# A nanobody against a halobacterial output domain

A glutamate sits on a loop of the target, offering its charged carboxylate to nearby hydrogen bond donors. The target is a halobacterial output domain-containing protein from Halobacteriales, possibly just one domain of it, and the binder is a 126-residue nanobody. All structures and outcomes here are computed, and none is an experimental measurement.

Target sequence: MDDSATVDPTDRETLRGHLERFATPDSVTADADGTLTARFSSSTYVSIDPEGHVRTGMPLHAFDGPAERLHFDHGDGELHVATAEEAISYTFRRP

Starting nanobody: EVQLVESGGGLVQPGGSLRLSCAASGRTFSKYPMAWFRQAPGQEREFVAGISASGRIKLYADSVRGRFTNSRDNSKNTLYLQMNSLRAEDTAVYYCAAGKSLSTRGDILESQFEYWGQGTLVTVSS

Predicted structure:
């Protein structure tokens, strides 16, 4: 069982697969510009554009910035956003 | 050592806008992630917005998402908070802060920040 994976956010096919596993296939949509969004509610979501720019909404905080890598921990329901600025760490928790 | 001074607070009507500034001393400003916190009367300080040292990564409390935008100009050693669509519940003293990291596994806490300004009062009232 592969509970975790590191994904290059520009690898859209792999990214979509992990988003669909992290959430559900029905909750993952693509916009006209290629942005993939996994939506859990009107206010709780994660979106990743084709250049790897991440925008999130969740009850505690929202993230807006470029990601270098995305670490899916499917077992714990966490998406770790790794950035070029190591002083910044962000974890999106699946509701 | 960093000294931080906020300005731009005042009285504004609901739905209005206000821009806060935080002037910092020293060349090391560009090395610090920065944040805005606020404190309403009788409440603890709460996180409002955070920004990475480069300014490219931004974090927002859910209560201000979509209404507030923070930014920084490292050449001027200044942090900004653009506050739009203001509501009565935004009334507070606003503080800028500088610290070594922005951790988001849980709440962003005051203890993560080493340097603080004295605050600027924002009042949203009709």
């Amino acid at each position: 069982m592969d509970d975790s994976a590191t994904v290059d956010p520009t690898d859209r096919e792999t990214l979509r697969g992990h988003l669909e596993r992290f959430a559900t296939p029905d909750s993952v949509t693509a916009d006209a510009d290629g942005t993939l969004t996994a939506r859990f509610s009107s206010s709780t979501y994660v979106s990743i554009d084709p250049e790897g720019h991440v925008r999130t909404g969740m009850p505690l905080h929202a993230f807006d910035g470029p990601a270098e890598r995305l670490h899916f921990d499917h077992g714990d329901g966490e998406l770790h956003v790794a950035t070029a600025e190591e002083a910044i760490s962000y974890t999106f928790r699946r509701p | 050592e960093v000294q931080l001074v906020e300005s731009g607070g005042g009285l504004v009507q609901p739905g209005g806008s206000l821009r806060l500034s935080c002037a910092a001393s020293g060349r090391t400003f560009s090395k610090y992630p920065m944040a805005w916190f606020r404190q309403a009367p009788g409440q603890e300080r709460e996180f409002v917005a955070g920004i990475s040292a480069s300014g490219r990564i931004k974090l927002y409390a859910d209560s201000v998402r979509g209404r507030f935008t923070n930014s920084r100009d490292n050449s001027k050693n200044t942090l900004y908070l653009q506050m739009n669509s203001l509501r009565a519940e935004d009334t507070a003293v606003y503080y800028c802060a500088a610290g070594k990291s922005l951790s988001t596994r849980g709440d962003i806490l005051e203890s993560q920040f080493e340097y603080w300004g004295q605050g600027t009062l924002v009042t949203v009232s009709s």

Numbering runs sequentially along each chain, not by an antibody scheme. The glutamate is the target's E85, which the binder's CDR2 loop addresses through S52, A53 and S54. Binder K58 and Y60 pair backbones with target D64 and A62, while CDR3 runs along target residues 87 to 91. Each design is made from the current lead, initially the starting nanobody, and compared with it. Replacements are always in the binder.

## Around the target's I88 and Y90

The first design is T104Y, in CDR3. The threonine lies against target Y90 and hydrogen bonds to the backbone from S89 to T91. The design ranks worse, and the model cannot place it reliably. A tyrosine ring is probably too bulky for a position so close to the target's backbone.

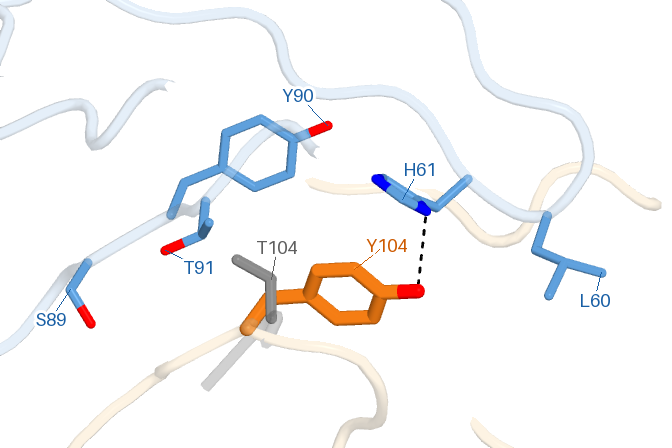
T104Y near target S89, Y90 and T91, with the old side chain gray, the new one orange and target residues blue. These views use one predicted model apiece and draw its polar contacts as dashes; the text goes by what most predictions agree on, which may be fewer bonds.

P33I replaces a CDR1 proline that only grazes target A87 and I88. This design comes out ahead in the prediction and becomes the current lead. The isoleucine rests against both residues, while binder S52 and L102 lose contact with I88. A longer, branched side chain seems to cover this nonpolar patch better.

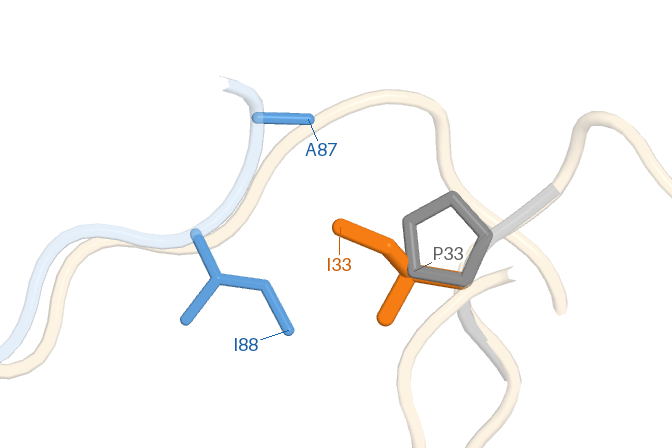
P33I beside target A87 and I88.

The next design combines L59W and T104I. In CDR2, L59 lies against the target's F63 and Y90; T104 touches Y90 and bonds to the backbone of S89 and T91. The predicted effect is strongly negative. W59 trades both aromatic partners for I88, while I104 keeps backbone pairing and touches H61 and Y90, but has no hydroxyl. Either replacement could be responsible.

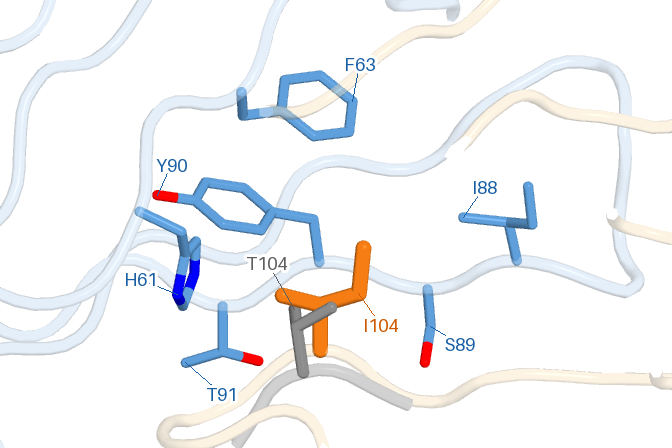
T104I among target H61, F63, I88, S89, Y90 and T91.

S52N lengthens a CDR2 serine that hydrogen bonds to target E85. The design comes out behind in the prediction. Asparagine keeps that bond and reaches I88, but the backbone of binder S54 lets go of E85, as does the I57 side chain. The larger amide probably disturbs the loop's fit around the carboxylate.

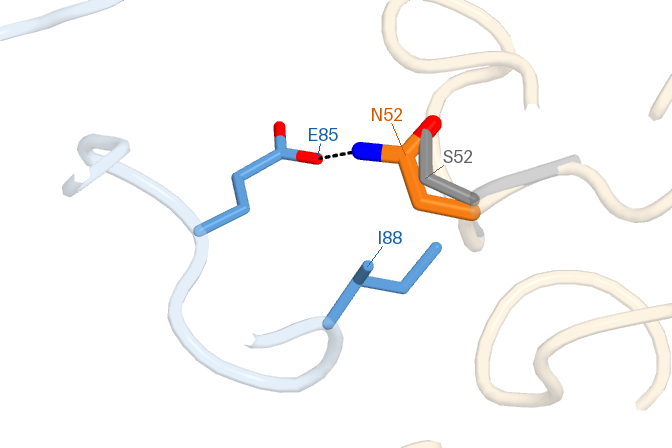
S52N with target E85 and I88.

L59A shortens the leucine that meets target F63 and Y90. It ranks far worse, with no dependable binding arrangement predicted. A methyl group likely leaves a gap beside the aromatic rings.

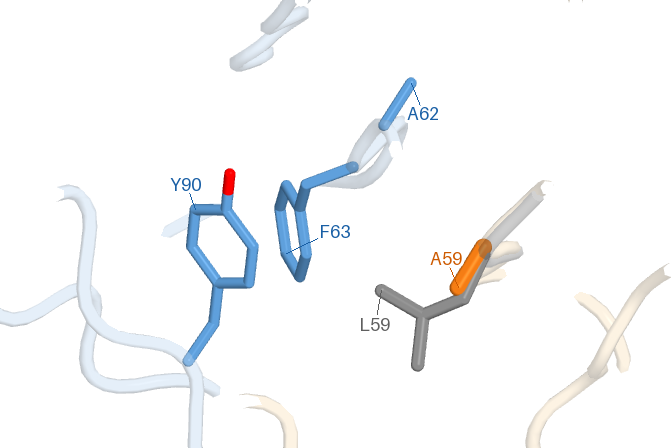
L59A near target A62, F63 and Y90.

## The loop from E85 to I88, and nearby P66

S101H puts a ring on the CDR3 residue that touches target A87. The ranking is essentially unchanged, so the current lead stays. Histidine also touches A87 and finds no new partner, suggesting spare room but little to gain from it.

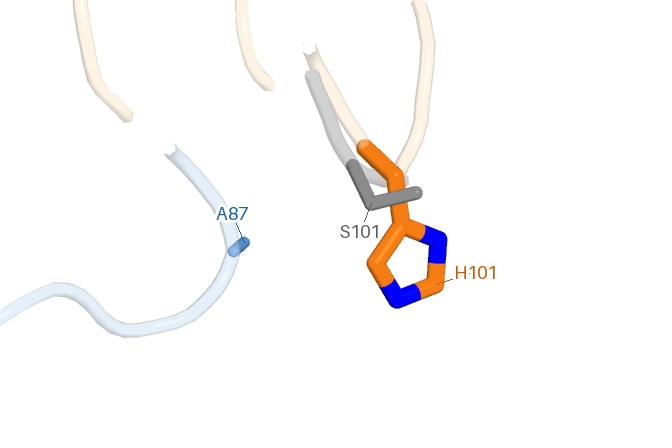
S101H beside target A87.

S52H gives the serine bonded to target E85 an imidazole in place of its hydroxyl. This design falls far behind in the prediction. Histidine bonds to E85 and presses against it and I88, but the backbones of binder A53 and S54 both lose their bonds to the glutamate. As with asparagine, the larger residue appears to keep its own bond at its neighbors' expense.

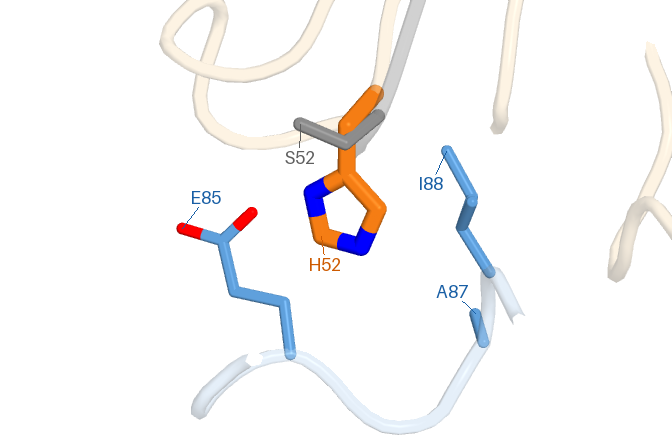
S52H with target E85, A87 and I88.

L102V shortens a CDR3 residue whose backbone pairs with target A87 and S89. The predicted effect is positive, and the valine is carried forward. In this model only the A87 pairing remains, so the contacts do not explain the gain. Valine's preference for an extended backbone may help.

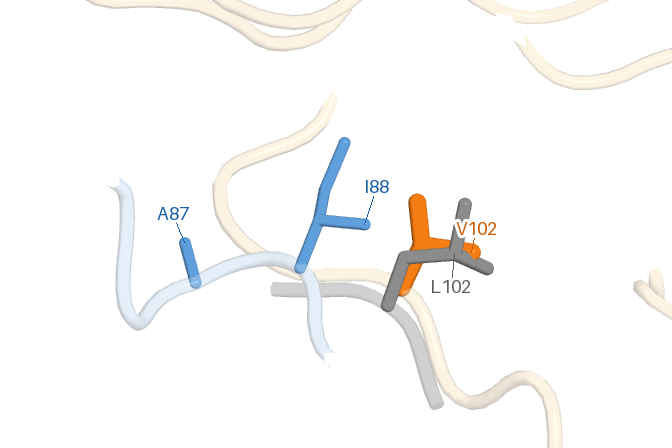
L102V near target A87 and I88.

R56V replaces a CDR2 arginine lying against target P66. The design ranks better and becomes the current lead. Valine keeps the P66 contact, and binder L59 now also reaches I88. A proline ring offers nothing to a positive charge, so a compact nonpolar neighbor may suit it better.

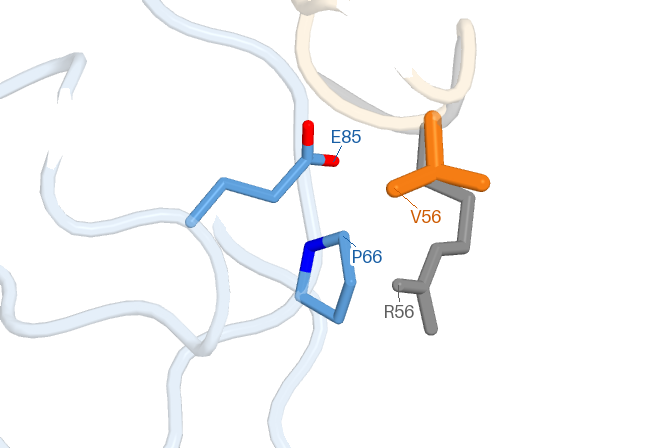
R56V with target P66 and E85.

## The strands carrying F63, E78 and Y90

L59Y and S103T are made together. L59 touches target F63, I88 and Y90, whereas S103 only brushes S89. The pair ranks much worse, and the position of the binder becomes uncertain. Crowding by tyrosine would fit the earlier tryptophan result, but neither large residue is tested alone, and T103 may contribute.

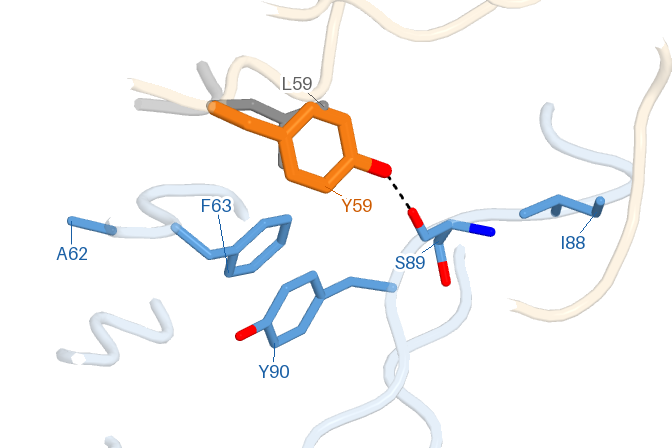
L59Y among target A62, F63, I88, S89 and Y90.

R105F removes a CDR3 arginine that forms a salt bridge with target E78, though it also lies near the like charge of R93. The predicted effect is large and negative. Phenylalanine lies against E78, T91 and R93 but cannot pair with a charge. The salt bridge apparently matters more than relief from repulsion.

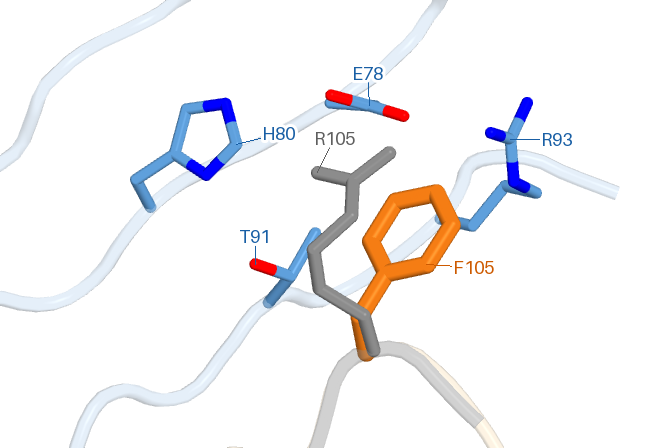
R105F with target E78, H80, T91 and R93.

## E85 and the neighboring nonpolar surface

S54D alters a serine that bonds to target E85 through both backbone and side chain. The design comes out behind in the prediction. Those bonds vanish, along with the bond from binder S52. Aspartate puts a negative charge beside the glutamate, and repulsion is the likely cause.

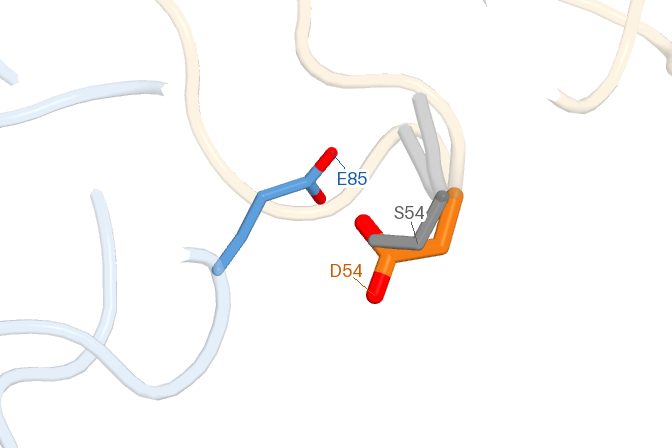
S54D beside target E85.

L59T puts a smaller, polar residue where leucine meets target F63, I88 and Y90. It ranks far worse and yields no trustworthy model of the complex. Taken with alanine, this suggests that the spot needs leucine's nonpolar reach.

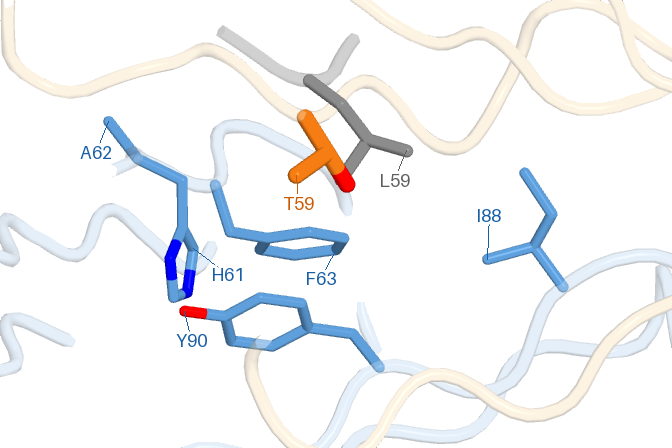
L59T among target H61, A62, F63, I88 and Y90.

## CDR3 and CDR2 along the target's surface

A53Y and T104L change both loops at once. The A53 backbone bonds to target E85; T104 contacts H61 and Y90 and bonds to the backbone of S89 and T91. The predicted effect is sharply negative, and the binder cannot be placed with certainty. Tyrosine might crowd the E85 loop, and leucine lacks threonine's hydroxyl, but their effects cannot be separated.

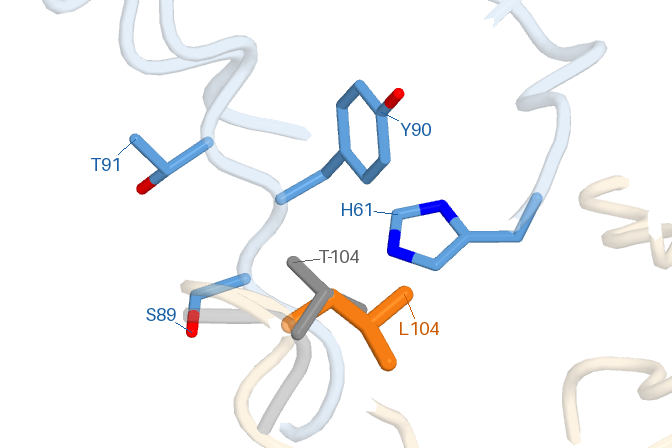
T104L near target H61, S89, Y90 and T91.

S101G strips the side chain that touches target A87. The design ranks worse. Glycine hardly reaches A87, and binder L59 slips away from I88. Since histidine is tolerated here, simply having a side chain may be what counts, either for contact or to limit loop flexibility.

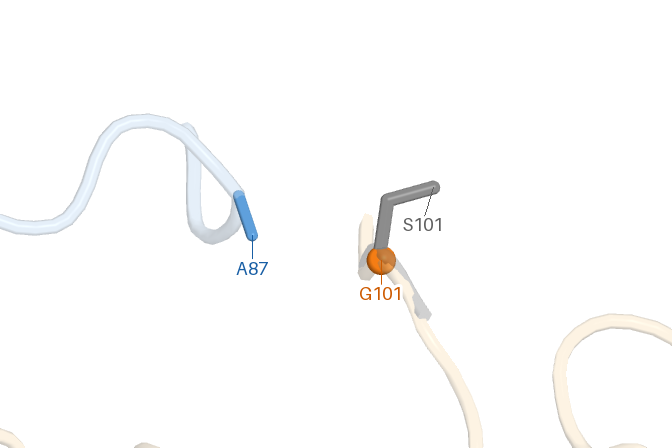
S101G beside target A87.

V102L restores the original leucine. In the current lead, the valine backbone pairs with both A87 and S89 of the target. The reversal comes out behind in the prediction. Leucine keeps the same pairing, although binder L59 loses I88. The comparison favors valine in both directions, without a clear explanation from its own contacts.

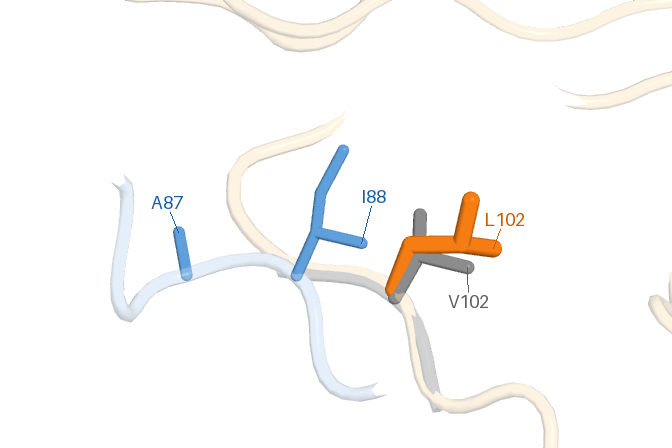
V102L near target A87 and I88.

T104S removes a methyl group from the threonine that lies against target H61 and Y90 and bonds to H61, S89 and T91. The predicted effect is negative. Serine retains the hydrogen bonds and the Y90 contact, but no longer nestles against H61, and binder L59 again loses I88. The hydroxyl alone seems insufficient; the methyl probably completes the fit.

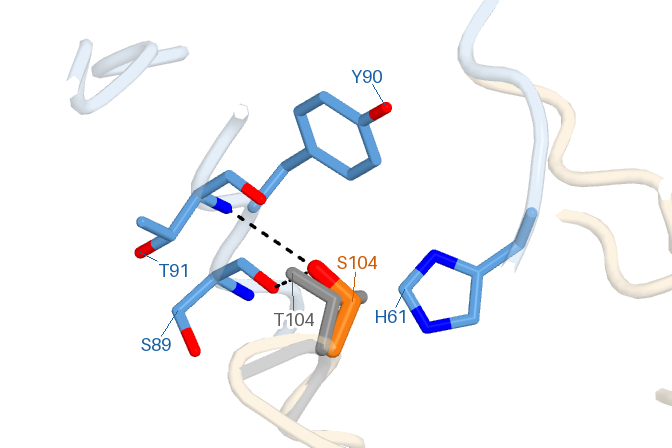
T104S with target H61, S89, Y90 and T91.

V56L and D107P come as a pair. V56 rests on target P66, and D107 in CDR3 makes only glancing contact with target L60. This design comes out ahead in the prediction, and both replacements enter the current lead. L56 stays on P66, while P107 skims L60 and H61. The contacts change too little to explain the gain. Leucine may cover P66 better, or proline may stiffen CDR3, but neither is tested alone.

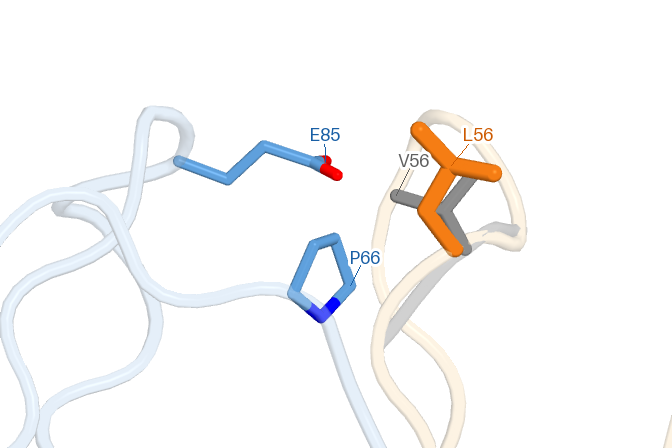
V56L with target P66 and E85.

S52D places a carboxylate on the residue that hydrogen bonds to target E85. It ranks far worse. D52 touches I88 instead, and binder A53 and S54 also lose their bonds to E85. Charge repulsion probably adds to the crowding inferred for asparagine and histidine.

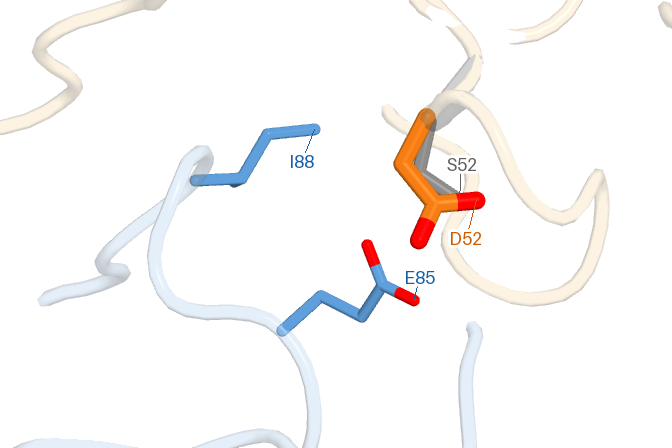
S52D with target E85 and I88.

## The interface as a whole

The best design overall carries P33I, R56L, L102V and D107P. It ranks far better than the starting nanobody, and its interface is predicted with confidence.

Its sequence: EVQLVESGGGLVQPGGSLRLSCAASGRTFSKYIMAWFRQAPGQEREFVAGISASGLIKLYADSVRGRFTNSRDNSKNTLYLQMNSLRAEDTAVYYCAAGKSVSTRGPILESQFEYWGQGTLVTVSS

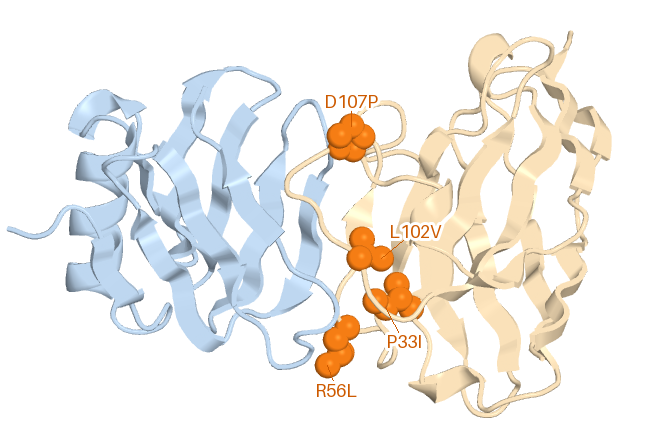
The whole final complex, with the target pale blue, the binder pale orange and side chains that differ from the start as orange spheres.

The predictions favor small, uncharged hydrogen bond donors around the target's E85, namely serines at binder positions 52 and 54. On the nonpolar surface they favor aliphatic side chains: binder I33 on A87 and I88, valine or leucine at 56 on P66, and L59 against F63, I88 and Y90. Binder I57 and the backbone pairing of K58 and Y60 complete this side, though they are not varied.

In CDR3, the predictions favor valine at 102, threonine at 104 for its hydroxyl and methyl together, and arginine at 105 opposite the target's E78. Position 101 accepts serine or histidine, and proline at 107 is supported only alongside L56.

The changes to avoid, by these predictions, are acidic residues near E85, larger side chains at 52, smaller ones at 59, glycine at 101, and loss of the salt bridge from 105. Aromatic rings are also disfavored at 104, and probably at 59.